The target is the U-box domain of U-box domain-containing protein 7 from Arabidopsis thaliana, and the binder is an antibody Fv.

Target sequence: VPPEELRCPISLQLMCDPVIIASGQTYERVCIEKWFSDGHNTCPKTQQQLPHISLTPNNCVKGLIASWCEQNGTQ

Starting binder: VH: QVQLVQSGAEVKKPGASVKVSCKASGYSFDFYLINWMRQAPGQGLEWMGWILPFSGKTTYADKFQGRVTFTLDTSISTAYMELSRLRSDDTAVYYCARIKVTELKGPFDYWGQGTLVTVSS VL: DVVMTQSPLSLPVTLGQPASISCRSSQSLLASDGNTSLHWYLQKPGQSPQLLIYLVSNRASGVPDRFSGSGSGTDFTLKISRVEAEDVGVYYCMQNLQLPPTFGQGTKLEIK

Structure prediction before any mutation:
């Protein structure tokens, strides 16, 4: 079972394309894009009103996911 | 306004299957798990499992593993619960209820009205 | 599974008087994030359950302030400061810390 930090709070699954939003929380890109496209401008986890909805790749988490998968034989 | 509206009462014979629908409205369907509970007449509540609308991933309570299937039609914001190989002790009111995906340890904040399934031999 | 035990199972109460319902869990319900995953529901006659109190002490939207929850660890209490006729029904505690979520047996509150 992957560590919680490597799973998307929305999909509950290991992330493939982790992105950070303005709240500092990380999500699977397609999941958070759906949230915003449904008309929300809040962080799903913290409920914080966001100053913007820009997405930034989380390369640190992406690297951690790759390492976890290599150690556990998944991909 | 958040609503979960379930399909109507069913009467079934032992060995048959039943499929109960739960239509959601008034909220972002993909972001709440749909849980299924049942309540036998005069009895307490029993959790059957959940389905995540975003991915279709399911978790079933051990007691129902192999007999219950949860499915979705996301185009109409509807979840389904199918219980097979019905027995008389499956007679109960079946409920759907939601929980935020980001608060898995939180409450079931809205419930459907319930669907009575009667299994008679 | 976490066993939830309610007492009393039957609670006749005079209108306007206080009522108190106890719930005990077989394990601590304190999560690593500091929250305690204990929730209360009321099932009025002929209705589905409705959320009353979440995370021990938070009232759900629209729930009157005569309802309050308290407790920690394994021991929890729901209190009604002044019982009204609309409070009749079965009260359930539920833990959602560990799968499967489990409910107490229910406490039937009746007016007498």
């Amino acid at each position: 079972v992957p560590p919680e930090e490597l799973r998307c709070p929305i999909s509950l699954q290991l992330m493939c394309d982790p992105v950070i939003i303005a709240s500092g929380q990380t999500y699977e890109r397609v999941c958070i894009e759906k949230w915003f496209s449904d008309g929300h401008n809040t962080c799903p986890k913290t409920q914080q009103q966001l100053p913007h909805i820009s997405l930034t790749p989380n390369n640190c988490v992406k690297g951690l996911i790759a390492s976890w998968c290599e150690q556990n034989g998944t991909q | 306004q958040v609503q979960l509206v379930q399909s109507g009462a069913e009467v079934k014979k032992p060995g048959a299957s039943v499929k109960v629908s739960c239509k959601a409205s008034g909220y972002s369907f993909d972001f709440y798990l749909i849980n299924w509970m049942r309540q036998a007449p005069g009895q307490g509540l029993e959790w059957m499992g959940w389905i995540l609308p975003f991915s279709g991933k399911t978790t079933y309570a051990d007691k129902f593993q192999g007999r219950v299937t949860f499915t979705l039609d996301t185009s109409i914001s509807t979840a389904y619960m199918e219980l097979s190989r019905l027995r008389s002790d499956d007679t109960a009111v079946y409920y759907c209820a939601r929980i935020k995906v980001t608060e898995l340890k939180g409450p079931f904040d809205y419930w459907g009205q319930g669907t009575l399934v009667t299994v008679s031999s | 599974d976490v066993v939830m035990t309610q007492s009393p199972l039957s609670l006749p109460v005079t209108l306007g008087q206080p009522a108190s319902i106890s719930c005990r869990s077989s394990q601590s319900l304190l999560a690593s994030d500091g929250n305690t995953s204990l929730h209360w529901y009321l099932q009025k006659p002929g209705q589905s359950p409705q959320l009353l109190i979440y995370l021990v002490s938070n009232r759900a939207s629209g729930v009157p302030d005569r309802f309050s929850g308290s407790g920690s660890g394994t021991d929890f209490t729901l209190k009604i400061s002044r019982v009204e006729a609309e409070d009749v029904g079965v009260y359930y505690c539920m833990q959602n810390l560990q799968l499967p979520p489990t409910f107490g047996q229910g406490t039937k509150l009746e007016i007498k």

Numbering runs sequentially along each chain, not by an antibody scheme. The target site combines a loop from P9 to Q13, helical residues C31, K34, W35 and D38, and further loop residues H40, P44, K45 and Q47.

Every structure and outcome here is computed rather than measured, and may be mistaken. Each variant is compared with the parent sequence, the best design so far.

## Heavy-chain 100, 101 and 102

Which way does binding move with heavy-chain K100Q, V101P and T102L? It is predicted to stay about level, so the parent sequence stands.

Proline gives up valine's packing on target I10, and glutamine loses lysine's faint touch on Q47. Leucine picks up target I10 but lacks threonine's hydrogen bond to the P44 backbone. Heavy-chain D30 also loses its salt bridge to target K34. The added hydrophobic contact may offset these losses.

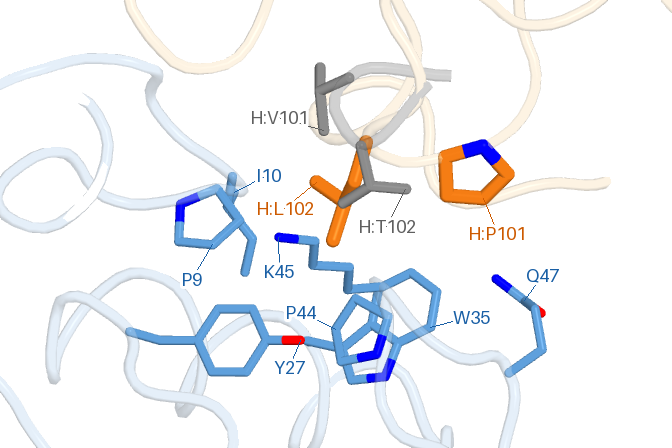
Heavy-chain T102L and V101P with target P9, I10, P44 and K45, old side chains in gray, new in orange and target residues in blue. These views use one predicted model apiece and draw its polar contacts as dashes; the discussion ignores those that don't recur across predictions.

## Heavy-chain 57, 103 and 104

Do heavy-chain K57L, E103Q and L104M gain or lose affinity? Predicted affinity improves, and this becomes the parent sequence.

Where lysine grazes target Q13, leucine packs against L12. Methionine keeps its position's contact with target L12, and heavy-chain V101 joins in. Glutamine turns a glancing contact with target K45 into a backbone hydrogen bond. Better burial of a hydrophobic leucine plausibly helps, though no edit can take sole credit.

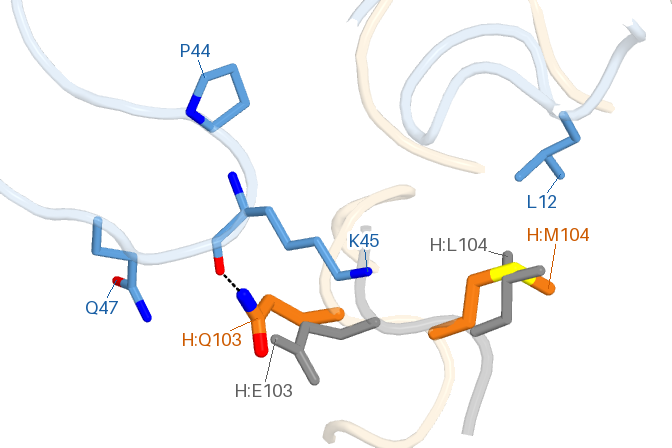
Heavy-chain E103Q and L104M with target L12, P44, K45 and Q47.

## Heavy-chain 31 and 54

Are heavy-chain F31V and F54L likely to help or hurt? They are predicted to hurt badly, and are dropped.

In the parent sequence, both rings lie against target I10 and K34, with heavy-chain F31 also reaching target W35 and heavy-chain F54 reaching target C31. The variant has no reliable placement, perhaps because smaller side chains leave this surface underfilled.

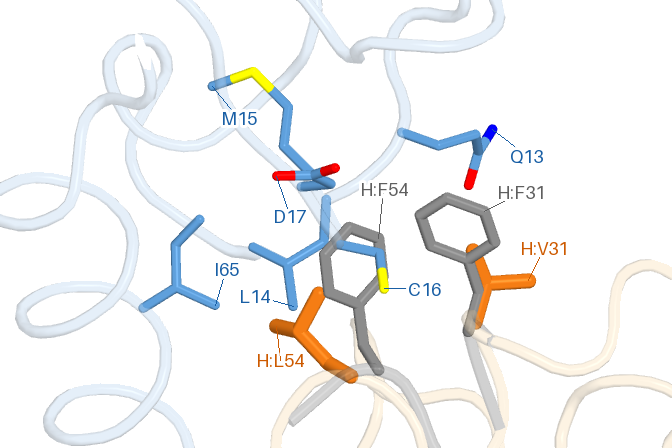
Heavy-chain F54L and F31V, the old binder laid onto the new pose, with target Q13 to D17 and I65.

## Heavy-chain 104 and 105

How would you characterise binding with heavy-chain M104L and K105R? It is predicted to be impaired, so neither edit stays.

Leucine meets target L12 as methionine does, and position 105 makes no lasting contact either way. However, heavy-chain L57 leaves target L12, and heavy-chain D30 sits near the like charge of target D38. Either shift could contribute.

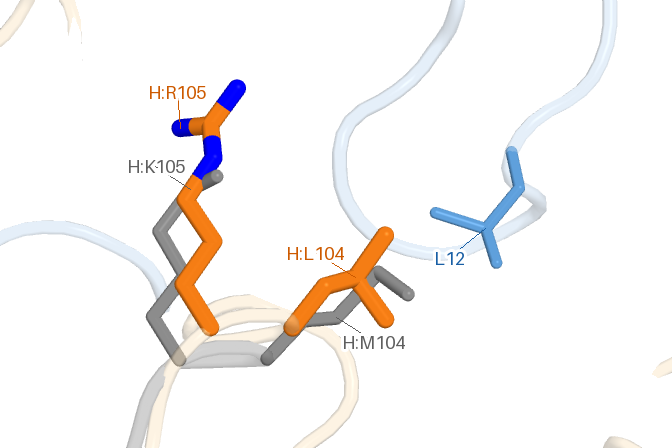
Heavy-chain M104L and K105R with target L12.

## Heavy-chain 31, 52 and 102

Do heavy-chain F31I, L52Y and T102D hurt or help? They greatly hurt predicted binding, and the parent sequence remains.

No dependable pose emerges. The edits replace the ring on target W35, the leucine on S11 and L12, and the threonine by P9 and P44. Altered shape or the cost of burying a charge could be responsible.

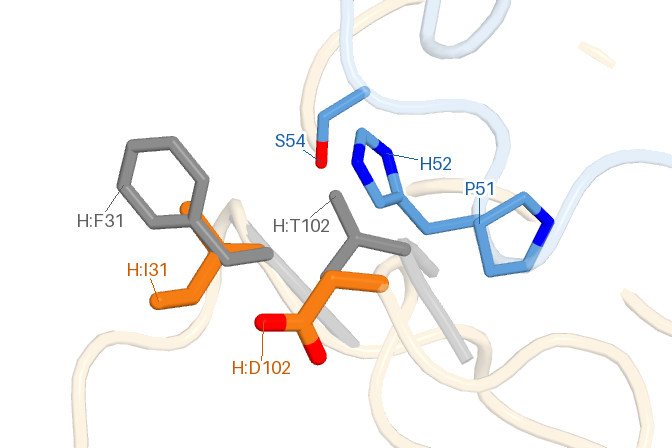
Heavy-chain T102D and F31I, the old binder laid onto the new pose, with target P51, H52 and S54.

## Heavy-chain 31

What is your verdict on heavy-chain F31W: tighter, looser or the same? Far looser, by prediction, so phenylalanine stays.

Tryptophan is also aromatic, yet this edit alone leaves the binder's placement uncertain. The space among target I10, K34 and W35 seems to select for size and shape as well as aromatic character.

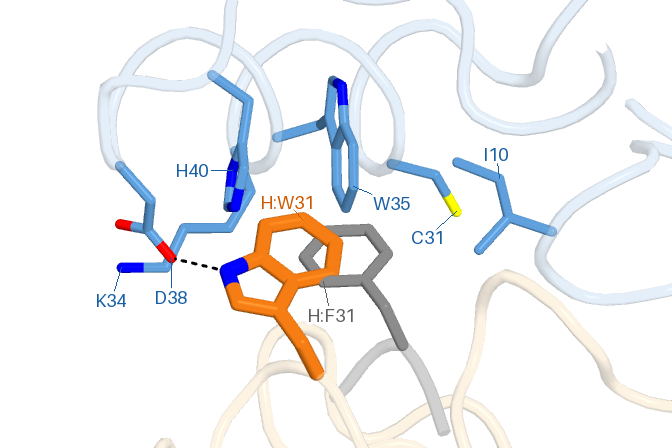
Heavy-chain F31W with target I10, K34, W35 and D38.

## Heavy-chain 55

In which direction does heavy-chain S55N move binding? Upward, in the prediction, and the edit is carried forward.

Serine and asparagine both hydrogen-bond to the backbone of target S11, so the contacts do not explain the gain. The longer amide may simply reach that backbone with better geometry.

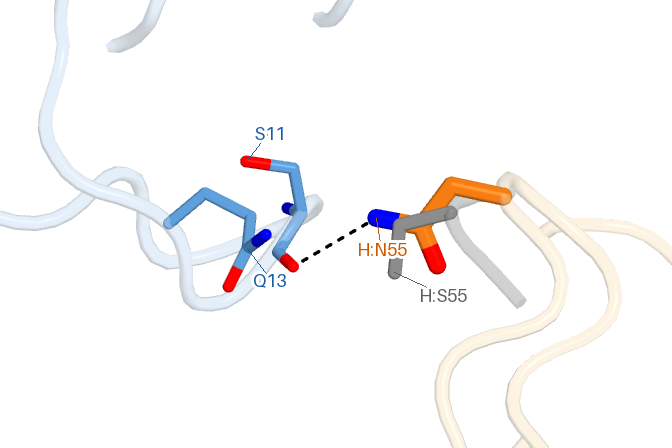
Heavy-chain S55N with target S11 and Q13.

## Heavy-chain 28, 55 and 100

Are heavy-chain S28Q, N55Q and K100L a gain or a loss for affinity? A large predicted loss, so all are discarded.

In the parent sequence, serine hydrogen-bonds to target H40, asparagine bonds to the S11 backbone, and lysine skims W35, P44 and Q47. The variant finds no convincing pose. Longer side chains may overshoot their hydrogen-bond partners, but the edits cannot be separated.

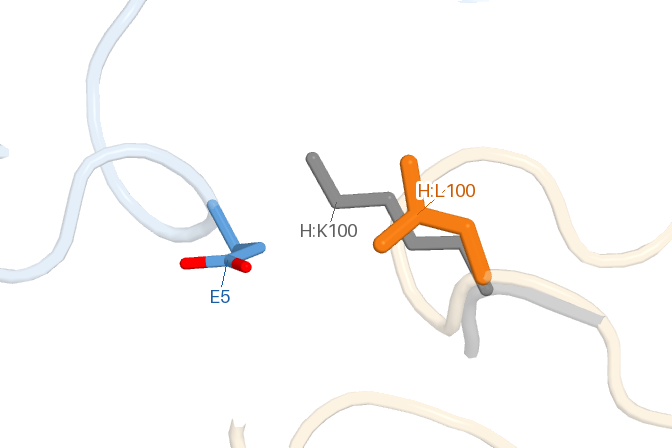
Heavy-chain K100L, the old binder laid onto the new pose, with target E5.

## Heavy-chain 28 and 101

What are heavy-chain S28R and V101Y likely to do to the interaction? They are expected to weaken it severely, and neither is kept.

Bulky residues replace the serine bonded to target H40 and the valine nestled against I10 and L12. Crowding is a reasonable guess, although the new placement is too uncertain to confirm it.

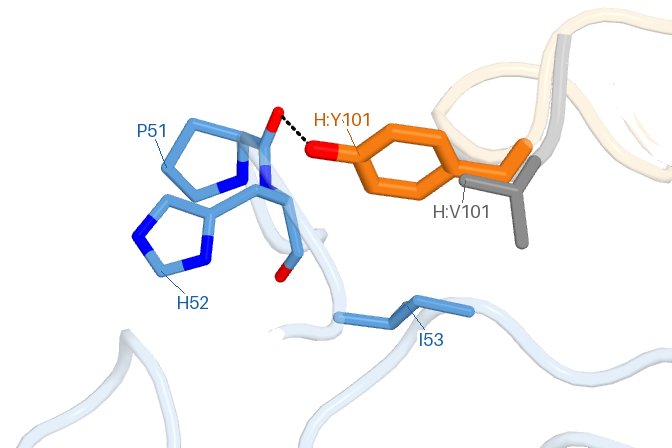
Heavy-chain V101Y, the old binder laid onto the new pose, with target P51, H52 and I53.

## Heavy-chain 57, 100 and 104

How does binding fare with heavy-chain L57I, K100N and M104L? Modelled binding is impaired, and the parent sequence holds.

Isoleucine and leucine both retain target L12, with isoleucine adding Q13, while asparagine brushes only Q47. Elsewhere, heavy-chain W50 loses target L12 and heavy-chain D30 nears target D38. Even conservative swaps may disturb their neighbours' fit.

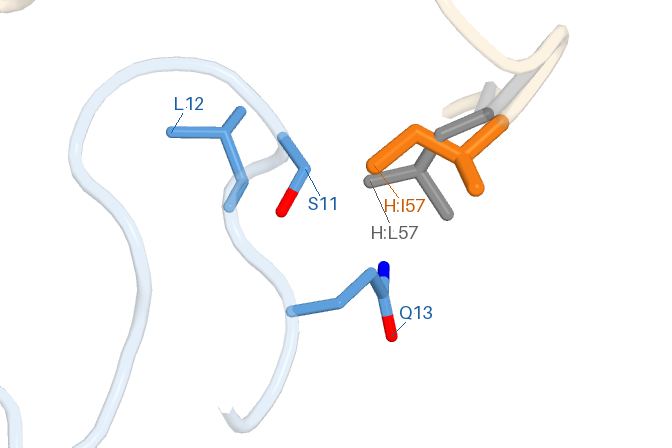
Heavy-chain L57I with target S11, L12 and Q13.

## Heavy-chain 107 and light-chain 31

Would you say heavy-chain P107G and light-chain A31S help or hurt? They help predicted binding slightly, and both enter the parent sequence.

Neither position steadily touches the target, before or after. Yet heavy-chain K100 now rests against target W35 and P44, and heavy-chain Q103 against target Q47. Flexible glycine might let CDR-H3 settle closer, though the light-chain edit could also matter.

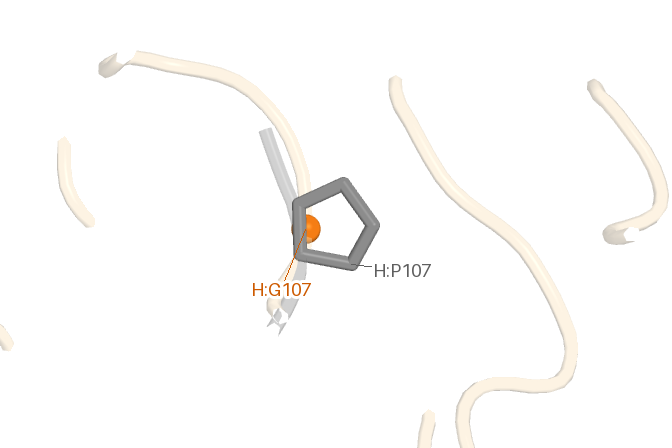
Heavy-chain P107G, with no target residue close enough to draw.

## Heavy-chain 31, 54 and 104

Is binding tighter, looser or the same with heavy-chain F31I, F54I and M104I? It is computed to be much looser, so the variant is set aside.

Isoleucines replace both rings around target I10 and the methionine on L12, and no trustworthy pose remains. Given its sensitivity when edited alone, heavy-chain position 31 is the leading suspect.

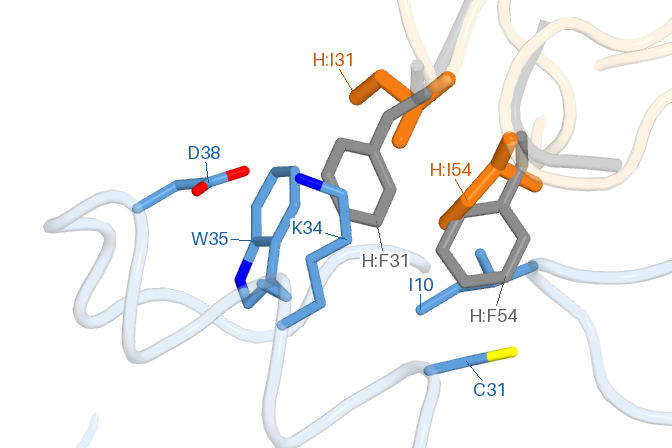
Heavy-chain F31I and F54I with target I10, C31, K34 and W35.

## Heavy-chain 100

Where does binding go with heavy-chain K100P? Hardly anywhere: the prediction is about flat, and lysine stays.

Proline forfeits packing on target W35 and P44 and a hydrogen bond to the P44 backbone. Nearby packing on target K45 and Q47 goes too. The contacts do not explain this tolerance, though a stiffer loop might compensate.

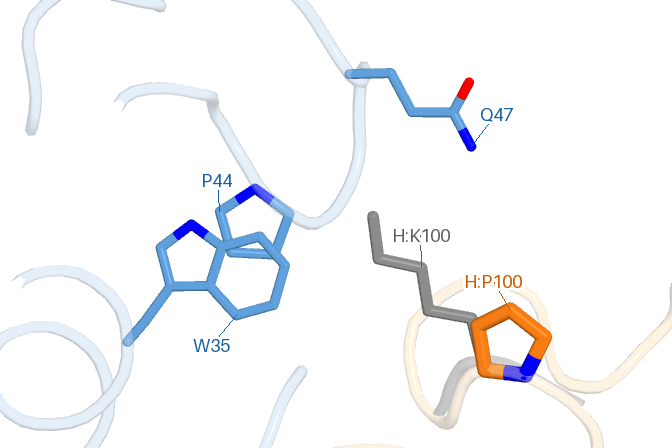
Heavy-chain K100P with target W35, P44 and Q47.

## Heavy-chain 54, 102 and 103

Do heavy-chain F54I, T102V and Q103E raise or lower affinity? Predicted affinity rises slightly, giving a new parent sequence.

Isoleucine keeps target I10 and C31 but releases K34. Valine covers target P9, I10, P44 and K45 as threonine does, without the backbone hydrogen bond. Glutamate retains only the hydrogen bond to target Q47, and heavy-chain K100 stops packing on target P44. Lost contacts hardly explain a gain, but valine may be easier to bury than threonine.

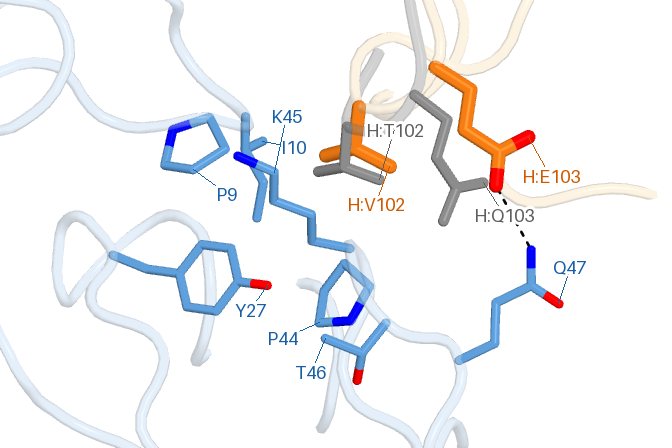
Heavy-chain T102V and Q103E with target P9, I10, P44, K45 and Q47.

## Heavy-chain 55, 99 and 103

Could you say how heavy-chain N55S, I99A and E103T affect the interaction? They are predicted to damage it greatly, and are left behind.

Serine still bonds to the target S11 backbone, position 99 remains out of contact, and threonine loses the bond to target Q47. Despite new packing on target S11 and K34, hydrogen bonds to D38 and P44 vanish, and heavy-chain V102 leaves target I10. Undoing the helpful asparagine probably contributes, and alanine may support the loop less well.

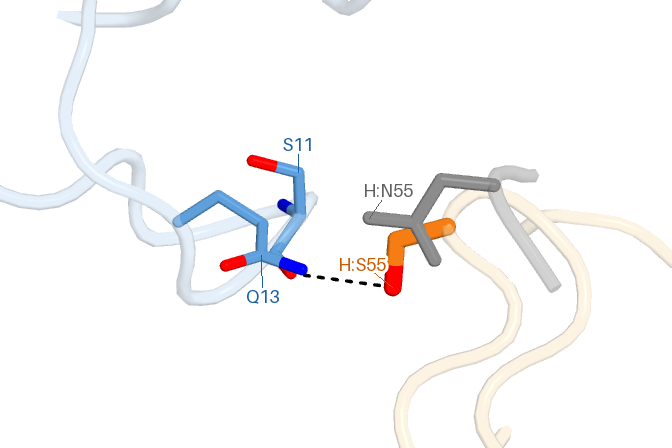
Heavy-chain N55S with target S11 and Q13.

## Heavy-chain 103

How would you describe binding with heavy-chain E103Q? Essentially unchanged in the prediction, so glutamate remains.

The hydrogen bond to target Q47 fades to light contact with K45 and Q47, and heavy-chain K100 loses its bond to the target P44 backbone. Neither these bonds nor the negative charge appears essential.

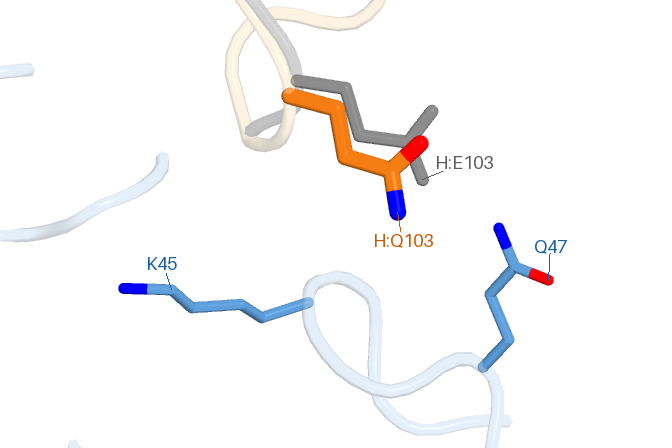
Heavy-chain E103Q with target K45 and Q47.

## Heavy-chain 31, 55 and 102

Is binding helped or hurt by heavy-chain F31K, N55Y and V102W? Predicted binding suffers heavily, and the parent sequence is retained.

The binder adopts a different pose. Lysine has none of phenylalanine's steady contacts, tyrosine trades target S11 for P3 and E5, and tryptophan meets target E5 instead of the patch around P9. The original site probably cannot accommodate this combination of charge and bulk.

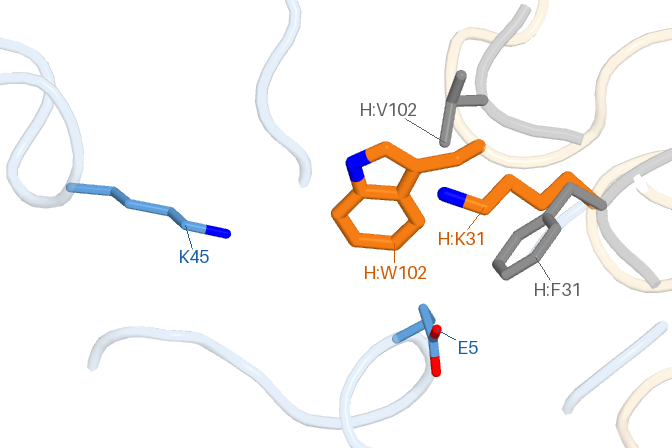
Heavy-chain V102W and F31K, the old binder laid onto the new pose, with target E5 and K45.

## Heavy-chain 54, 57 and 104

Tighter, looser or the same with heavy-chain I54F, L57I and M104L? Much looser, as modelled, so none is adopted.

Phenylalanine adds target S11 and K34, and the other edited residues still meet L12. But heavy-chain W50 loses target L12, and hydrogen bonds to target D38 and P44 disappear. Since earlier parent sequences accommodate this phenylalanine, disturbed packing around target L12 is a plausible cause.

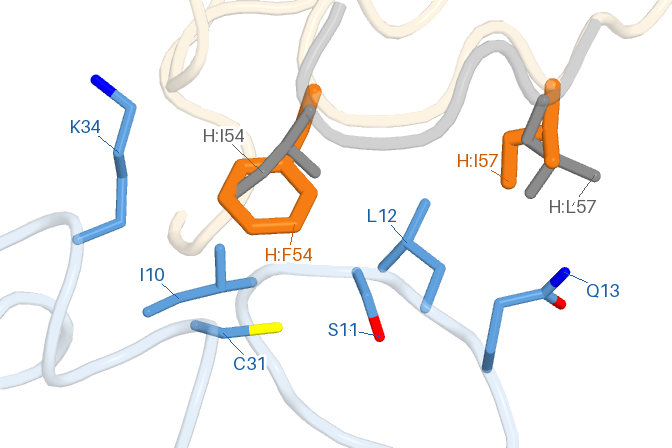
Heavy-chain I54F and L57I with target I10, S11, L12, C31 and K34.

## What the target wants

The best design carries heavy-chain F54I, S55N, K57L, T102V, L104M and P107G with light-chain A31S, while heavy-chain 103 is back at glutamate. It is predicted to bind far better than the starting binder, with a confidently modelled interface.

Final binder: VH: QVQLVQSGAEVKKPGASVKVSCKASGYSFDFYLINWMRQAPGQGLEWMGWILPINGLTTYADKFQGRVTFTLDTSISTAYMELSRLRSDDTAVYYCARIKVVEMKGGFDYWGQGTLVTVSS VL: DVVMTQSPLSLPVTLGQPASISCRSSQSLLSSDGNTSLHWYLQKPGQSPQLLIYLVSNRASGVPDRFSGSGSGTDFTLKISRVEAEDVGVYYCMQNLQLPPTFGQGTKLEIK

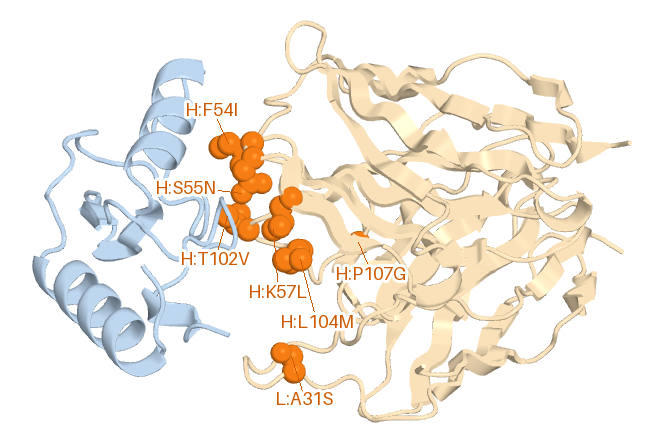
The whole final complex, with the target pale blue, the binder pale orange and side chains that differ from the start as orange spheres.

The predictions favor a closely fitted hydrophobic cover over target I10 and L12. Heavy-chain F31 lies against target I10, K34 and W35, and every variant replacing it fares far worse. Heavy-chain 54 accepts isoleucine or phenylalanine beside target C31. Heavy-chain W50, L52, L57, V101 and M104 surround target L12, with leucine at 57 and methionine at 104 favored, although neither is tested alone. Valine suits heavy-chain 102, where threonine and leucine also appear tolerable.

Around this core, the predictions favor compact polar partners: heavy-chain N55 for the target S11 backbone, heavy-chain S28 for target D38 and H40, and heavy-chain D30 for target K34. Heavy-chain 100 and 103 are more forgiving, accepting proline and glutamine respectively.

They argue against replacing heavy-chain F31 and, less certainly because the edits come in groups, against bulky residues at heavy-chain 28, 52, 55, 101 or 102, loosening the cluster on target L12, or bringing heavy-chain D30 close to target D38.